Designing a minibinder against a RelE/ParE family toxin from Enorma

The surface covered by the binder is a pair of helical stretches and the short loop between them, on a type II toxin-antitoxin system RelE/ParE family toxin from Enorma. It mixes aromatic and aliphatic side chains with charged ones. Every structure and binding outcome described here is a computational prediction, not a measurement.

Target sequence: MSADDRYEIVATATFENQAREIMWYLFEVGGSLKPAESFLEEIEQAKEQLARFPYMGRTARSAALSRRGYRVLALKNHVIVYIVDDARRRVMLYGVFHQRREYEALL

Starting binder, 86 residues: MIEEAIKEILEVAKNPSFNIEEKVNKIGKIIVKEAKKAPPEERDRKYERFEEVVKDIEGGSASSNRSYWRRFLRVLGFLRKLGRGR

Structure prediction before any mutation:
């Protein structure tokens, strides 16, 4: 694939709801905007990076999830779980979780 | 209701005992609590109304506080876009 070709980023409703809940948790608990702003910036940067480099994340740890095509991109304190659809040139964002969570059990 | 939440937001914004960070945090909690009462497809309109209220508060604020309100508005705008689910 061309280095200048961009993949479309498609976020599922589940991903969007999870990102919203994380952002409000960070805002509510932190008592300031900075953690929520940082998380927002990480999400936007991750989308830009995945559009250019869809395989930059790692494969999922479990063999079952890896065979289903799940990949994981690490953020500062969270992970994005996604799949690459090469046929449609899309990156499908399926979830975002705190890195300490056992998120593979939720997939 | 949303009108009651707006009144509470305005009371927090006017309270001289709260610094800008306390105001933003308290107002954010009010907004999230009220928005969560509605199903996701209805939340976009609530966030939009709350953004209007916060923009009015920003407009009436000292210049040193306006950056905090703008940062808060950016977070609210992101949450509104996520609530659309498309």
């Amino acid at each position: 694939m061309s280095a200048d070709d961009r993949y479309e980023i498609v976020a599922t409703a589940t991903f969007e709801n999870q990102a919203r809940e994380i952002m409000w948790y960070l805002f509510e608990v932190g008592g300031s905007l900075k953690p929520a702003e940082s998380f927002l910036e990480e999400i936007e940067q991750a989308k830009e990076q995945l559009a250019r480099f869809p395989y930059m994340g790692r494969t999922a740890r479990s063999a079952a999830l890896s065979r289903r095509g799940y990949r994981v991109l690490a953020l500062k304190n969270h992970v994005i779980v996604y799949i690459v659809d090469d046929a449609r040139r899309r990156v499908m964002l399926y979830g975002v979780f705190h890195q300490r969570r056992e998120y593979e059990a939720l997939l | 209701m949303i009108e009651e939440a707006i009144k509470e937001i305005l009371e927090v914004a006017k309270n001289p005992s709260f610094n800008i960070e306390e105001k933003v945090n308290k107002i954010g909690k009010i907004i999230v609590k009220e928005a969560k009462k509605a199903p996701p497809e209805e939340r976009d309109r609530k966030y939009e109304r709350f953004e209007e209220v916060v923009k009015d508060i920003e407009g009436g604020s000292a210049s040193s506080n306006r950056s905090y309100w703008r940062r808060f508005l950016r977070v609210l705008g992101f949450l509104r876009k996520l609530g659309r689910g498309r």

At the start, the binder's second helix lies against target Trp24, Glu28, Gly31 and Leu33, while its fourth helix reaches from target Glu16 to Glu44. All mutations are in the binder. Each mutant is built on and compared with the current lead, the best design so far.

How does I2L+N25A, in the first and second helices, compare with the starting design?

Result: Predicted binding is improved, and this mutant becomes the current lead. Binder position 2 has no steady target contact as either residue, and Ala25 rests on target Gly31 just as Asn25 does. Alanine may help by favoring the helix, but the contacts do not explain the gain.

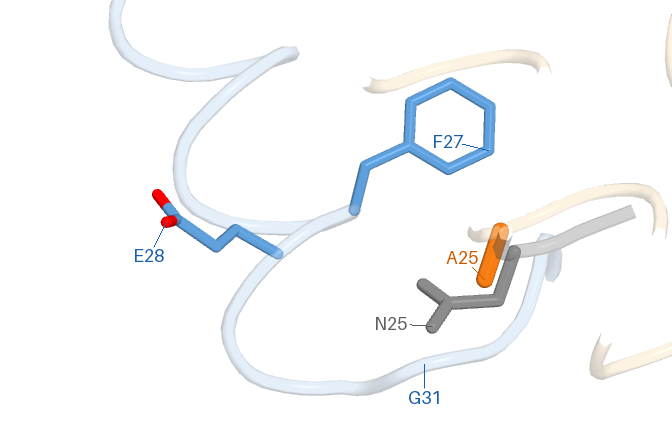
Close-up of N25A near target Phe27, Glu28 and Gly31, with the old side chain gray, the new one orange and target residues blue. Throughout, dashed lines are the polar contacts of just the one model drawn; only those that persist from model to model count as bonds in the text.

What does R71Y+R86L do, in the fourth helix and the tail?

Result: The mutant is expected to be a much weaker binder, and it cannot be placed on the target with confidence. In the current lead, binder Arg71 forms a salt bridge with target Glu37, while binder Arg86 only grazes target Ile9. Tyrosine cannot supply that positive charge, a plausible cause of the drop.

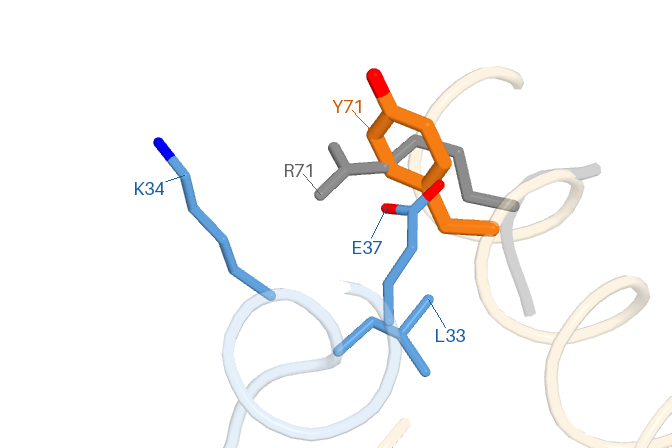
R71Y with target Leu33, Lys34 and Glu37.

How does K29G+R74Y fare?

Result: Predicted binding is reduced, and the modelled position is unreliable. Binder Lys29 lies against target Trp24 in the current lead, where binder Arg74 has no steady partner. Glycine removes the side chain and tends to loosen a helix, though the tyrosine could also be responsible.

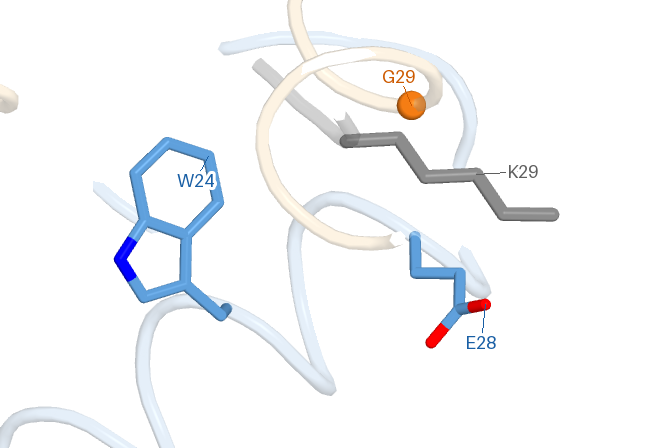
K29G with target Trp24 and Glu28.

What follows from V32L+R86P?

Result: Predicted binding is essentially unchanged, so the current lead stays. Binder Leu32 keeps valine's contact with target Trp24 and also reaches target Phe27, while Pro86 gives up the faint touch on target Ile9. Position 32 appears to have room for a slightly larger hydrophobic side chain.

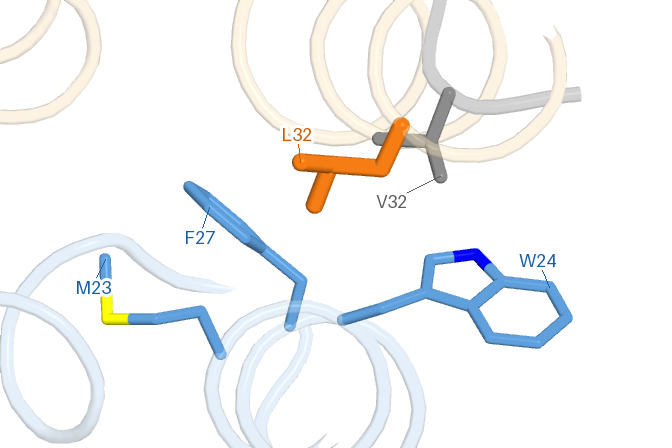
V32L with target Met23, Trp24 and Phe27.

What happens with R71A+L79I, both in the fourth helix?

Result: This mutant is inferior by the score and has no dependable docked structure. Alanine cannot reproduce the salt bridge from binder Arg71 to target Glu37. Isoleucine, branched close to the backbone, may also fit less well where binder Leu79 meets target Arg20 and Met23.

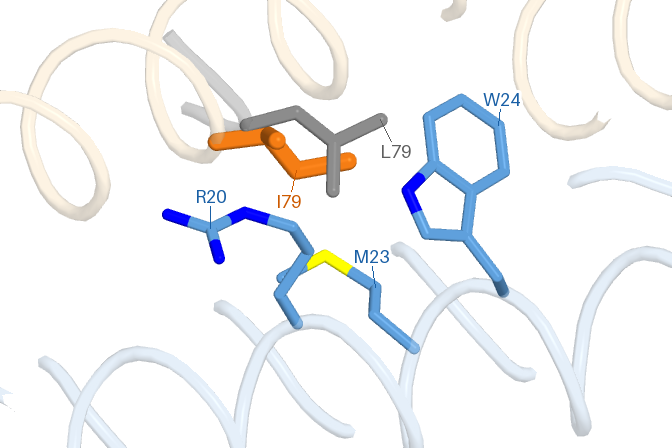
L79I with target Arg20, Met23 and Trp24.

How does R71M+R86A compare?

Result: It is predicted to bind more weakly, again with an uncertain placement. Methionine has much of the length of binder Arg71 but no charge to offer target Glu37. Since binder Arg86 hardly meets the target and tolerates proline in V32L+R86P, the missing charge at 71 is the likelier cause.

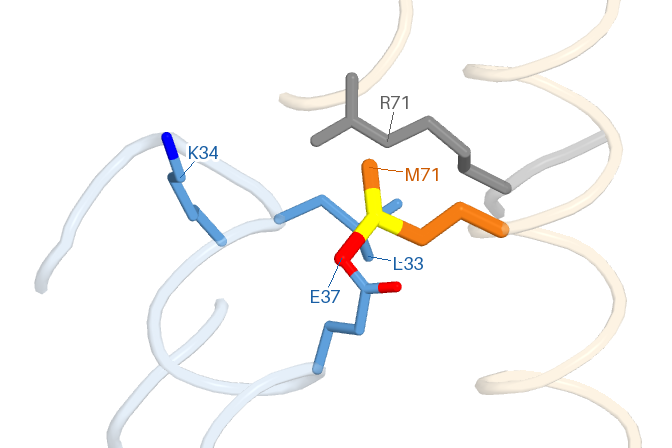
R71M with target Leu33, Lys34 and Glu37.

What is the effect of two aromatic substitutions, K36Y+R84W?

Result: The mutant is about level by the score and is not kept. Binder Tyr36 trades lysine's salt bridge with target Glu21 for a hydrogen bond to it, and leans on target Asn17 and Arg20. Binder Trp84 merely brushes target Glu16 and Lys47, and binder Arg71 picks up target Leu33. These exchanges may roughly cancel.

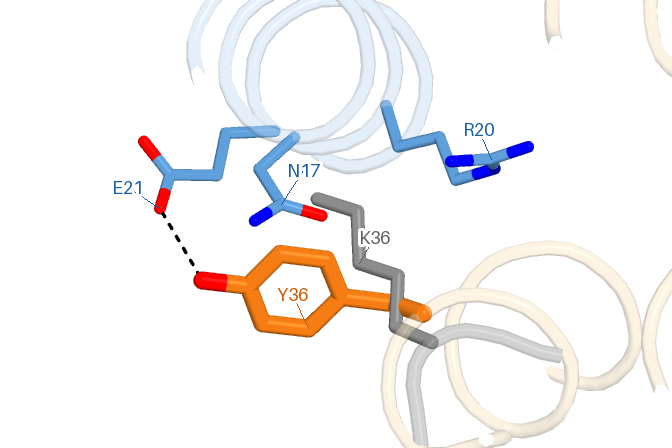
K36Y with target Asn17, Arg20 and Glu21, the old binder laid onto the new pose.

How does K29L+L82R fare?

Result: Predicted binding is reduced. Binder Leu29 keeps the contact with target Trp24 and adds target Glu28, while binder Arg82 lies against target Glu16, as leucine does, without forming a salt bridge. Neither position loses a partner, so the contacts leave the decline unexplained.

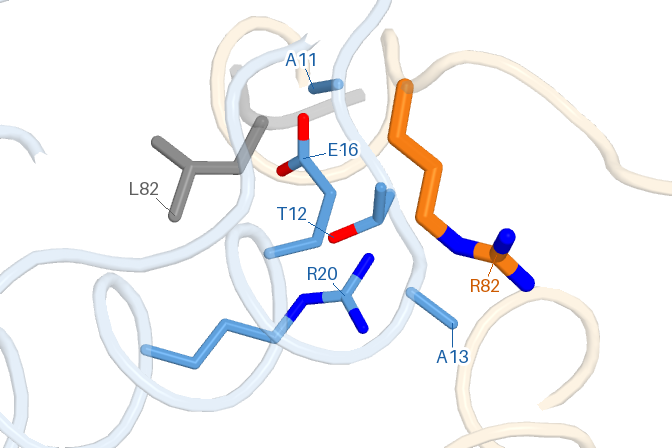
L82R with target Ala11, Thr12, Ala13, Glu16 and Arg20, the old binder laid onto the new pose.

What does R71I+F78Y do?

Result: The mutant is expected to be a weaker binder, and its orientation is in doubt. Isoleucine cannot form the bridge to target Glu37, and tyrosine adds a polar hydroxyl where binder Phe78 rests on target Leu40. Four different uncharged replacements for binder Arg71 accompany losses, which suggests its charge matters, although each comes with a second mutation.

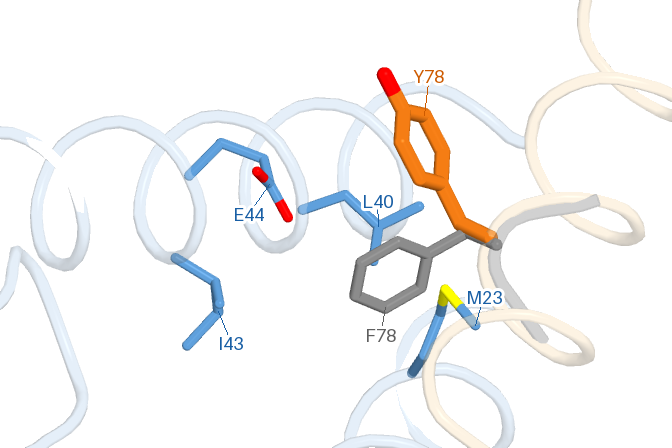
F78Y with target Met23, Leu40, Ile43 and Glu44.

What comes of A35L+L79M, in the second and fourth helices?

Result: This mutant is predicted to bind much more tightly and becomes the current lead. Binder Leu35 reaches target Trp24, where alanine has no steady contact. Binder Met79 keeps target Met23 and exchanges target Arg20 for Phe27.

Elsewhere, binder Lys29 gains a hydrogen bond to the backbone of target Gly30, binder Lys36 meets target Glu28, and binder Phe78 meets target Met23, while binder Tyr68 leaves target Leu33. Fuller burial of the target's hydrophobic patch probably drives the gain, but neither mutation can be credited alone.

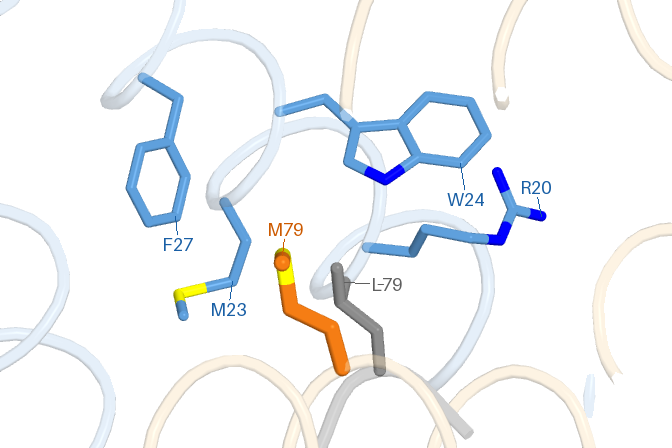
L79M with target Arg20, Met23, Trp24 and Phe27.

How does K36Y+R86H fare on this background?

Result: Predicted binding is sharply reduced. Binder Lys36 now forms a salt bridge with target Glu28, which tyrosine loses while keeping contact with target Trp24. Binder His86 lacks the backbone hydrogen bond that Arg86 makes with target Glu16. The binder's bond to target Gly30 and some packing also go, despite new contacts with target Ser32 and Leu33. K36Y appears tolerated earlier, so its cost may depend on lysine's new partner, or R86H may be responsible.

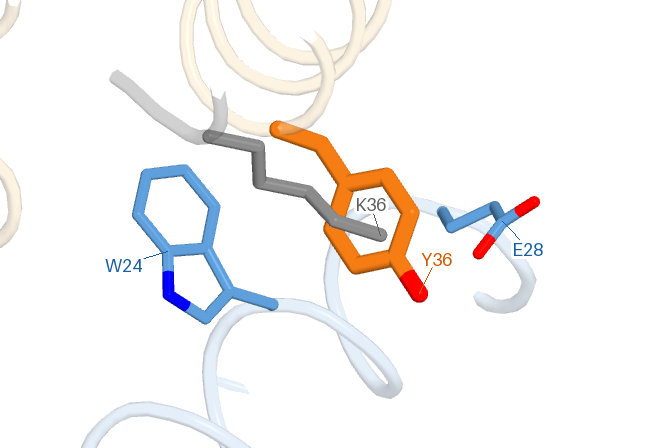
K36Y with target Trp24 and Glu28.

What happens when G83E+G85H replaces two glycines in the tail?

Result: The mutant is superior by the score and takes over as the current lead. Binder Glu83 lies against target Arg20 and forms a salt bridge with it, where glycine has no steady contact. His85 loses the backbone hydrogen bond from Gly85 to target Glu16, and binder Lys29 gains target Phe27. The new charge pair is the most plausible benefit, though it is not tested alone.

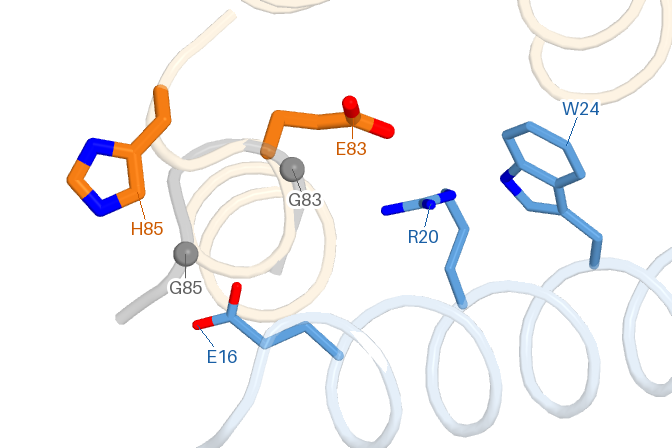
G83E and G85H with target Glu16, Arg20 and Trp24.

What is the effect of V32R+R43E?

Result: It is expected to be a far weaker binder. Binder Val32 sits against target Trp24, Phe27 and Glu28; arginine keeps only Trp24 and bridges to target Glu21. Binder Arg43 lies on Trp24 near the like-charged target Arg20, whereas Glu43 has no steady contact. Binder Lys29 loses its hold on target Phe27, Glu28 and Gly30. Binder Val24, Ile31 and Tyr47 gain contacts, but these apparently cannot offset the disrupted packing.

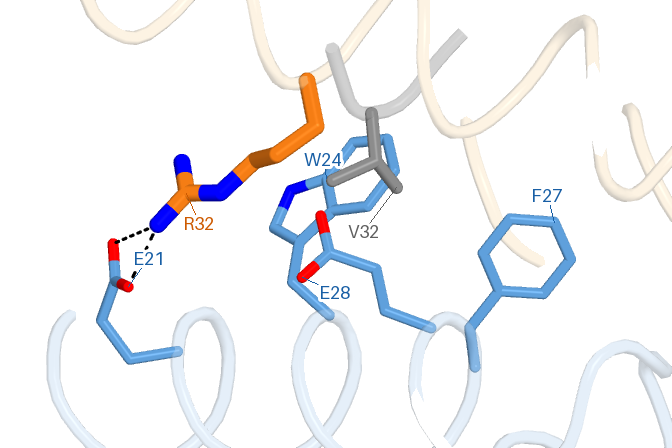
V32R with target Glu21, Trp24, Phe27 and Glu28.

How does N65D+K81D, in the fourth helix, compare?

Result: Predicted binding stays about the same, and the mutant is set aside. Binder position 65 has no steady target contact, and position 81 only skims target Glu16 as either residue. Binder Val75 adds a contact with target Met23. Both mutated sites seem peripheral enough to accept a negative charge.

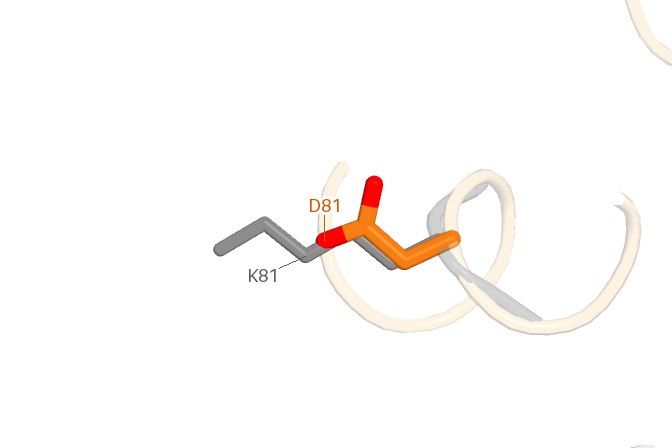
K81D, with no target residue close enough to be drawn.

What does F72L+V75G do?

Result: The mutant is far inferior by the score, and no trustworthy complex emerges. In the current lead, binder Phe72 and Val75 both cover target Phe27 and Leu33, and Val75 also meets target Glu37. Shrinking both probably hollows out the hydrophobic contact, and glycine may weaken the helix too.

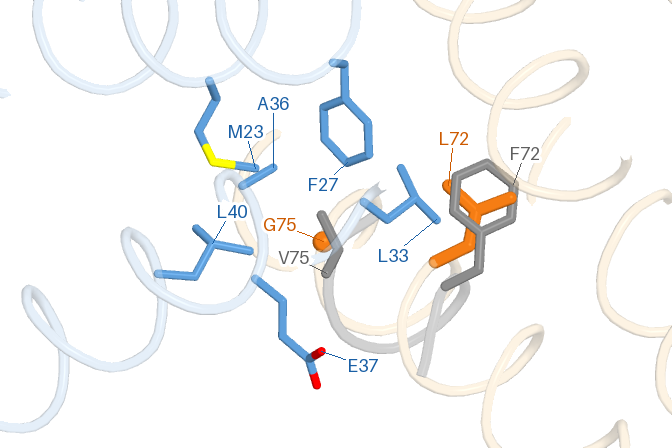
F72L and V75G with target Met23, Phe27, Leu33, Ala36, Glu37 and Leu40.

What follows from I20V+R84K?

Result: Predicted binding is effectively unchanged, and the current lead is retained. Neither binder position holds a steady target contact before or after, and both substitutions preserve the side chain's general chemistry.

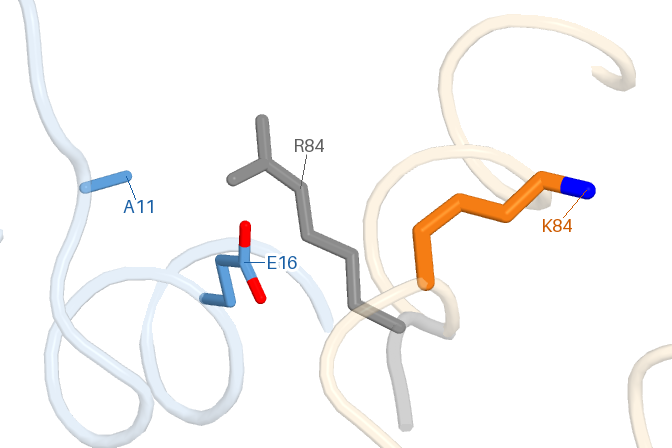
R84K with target Ala11 and Glu16.

How does R43E+R74V fare?

Result: This mutant is predicted to bind much more weakly. Binder Arg74 now rests on target Leu40 and forms salt bridges with target Glu41 and Glu44; the short, neutral valine just grazes Leu40. Binder Glu43 makes only glancing contact with target Arg20 and Trp24, and binder Lys29 loses target Phe27. The missing bridges are a likely cause, but both R43E mutants fall steeply, so Arg43's packing may matter despite its like-charged neighbor.

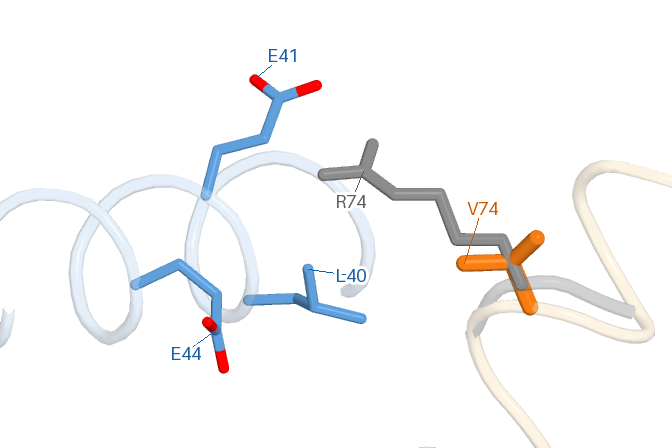
R74V with target Leu40, Glu41 and Glu44.

What is the effect of N65D+G77K?

Result: The mutant is roughly equal by the score and is not adopted. Neither binder position engages the target steadily, before or after. Binder Lys29 loses its contact with target Phe27, at no evident cost.

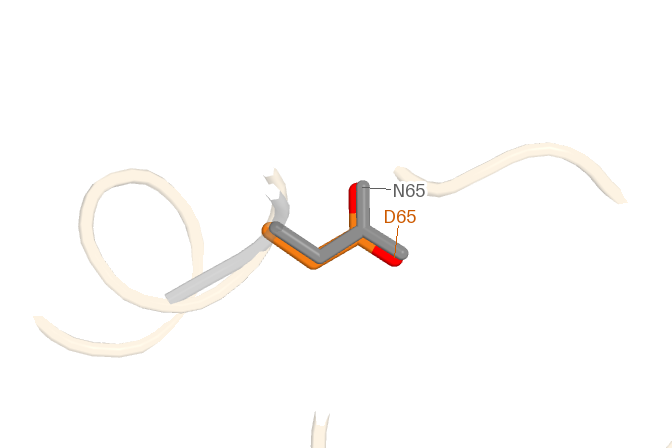
N65D, with no target residue close enough to be drawn.

The best design overall carries I2L+N25A+A35L+L79M+G83E+G85H. It is predicted to bind much more tightly than the starting design, and its interface is modelled with confidence.

Final binder: MLEEAIKEILEVAKNPSFNIEEKVAKIGKIIVKELKKAPPEERDRKYERFEEVVKDIEGGSASSNRSYWRRFLRVLGFMRKLERHR

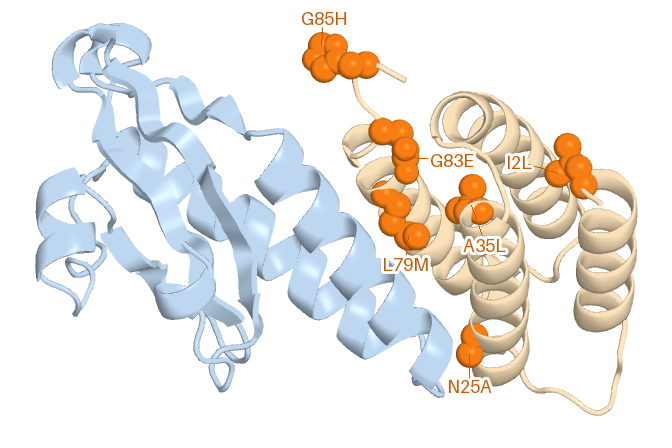
The whole final complex, with the target pale blue, the binder pale orange and side chains that differ from the start as orange spheres.

The predictions favor a binder that covers the target's hydrophobic patch of Met23, Trp24, Phe27, Leu33 and Leu40 with nonpolar side chains. Binder Val32 and Leu35 serve Trp24, while Phe72, Val75, Phe78 and Met79 cover the rest. A small Ala25 suits the target's loop at Gly31 and Ser32.

Around that patch, they favor long side chains of complementary charge: binder Lys36 for target Glu28, Arg71 for Glu37, Arg74 for Glu41 and Glu44, and Glu83 for Arg20. They also favor keeping binder Lys29, which bonds to the backbone of target Gly30, along with binder Arg43 and Leu82.

The changes to avoid are removing those positive charges, shrinking positions 72 and 75, and placing arginine at 32 or glutamate at 43. Binder positions 20, 65, 77, 81 and 84 appear tolerant of the substitutions tried. Because every mutant pairs two mutations, each single-position preference remains an inference.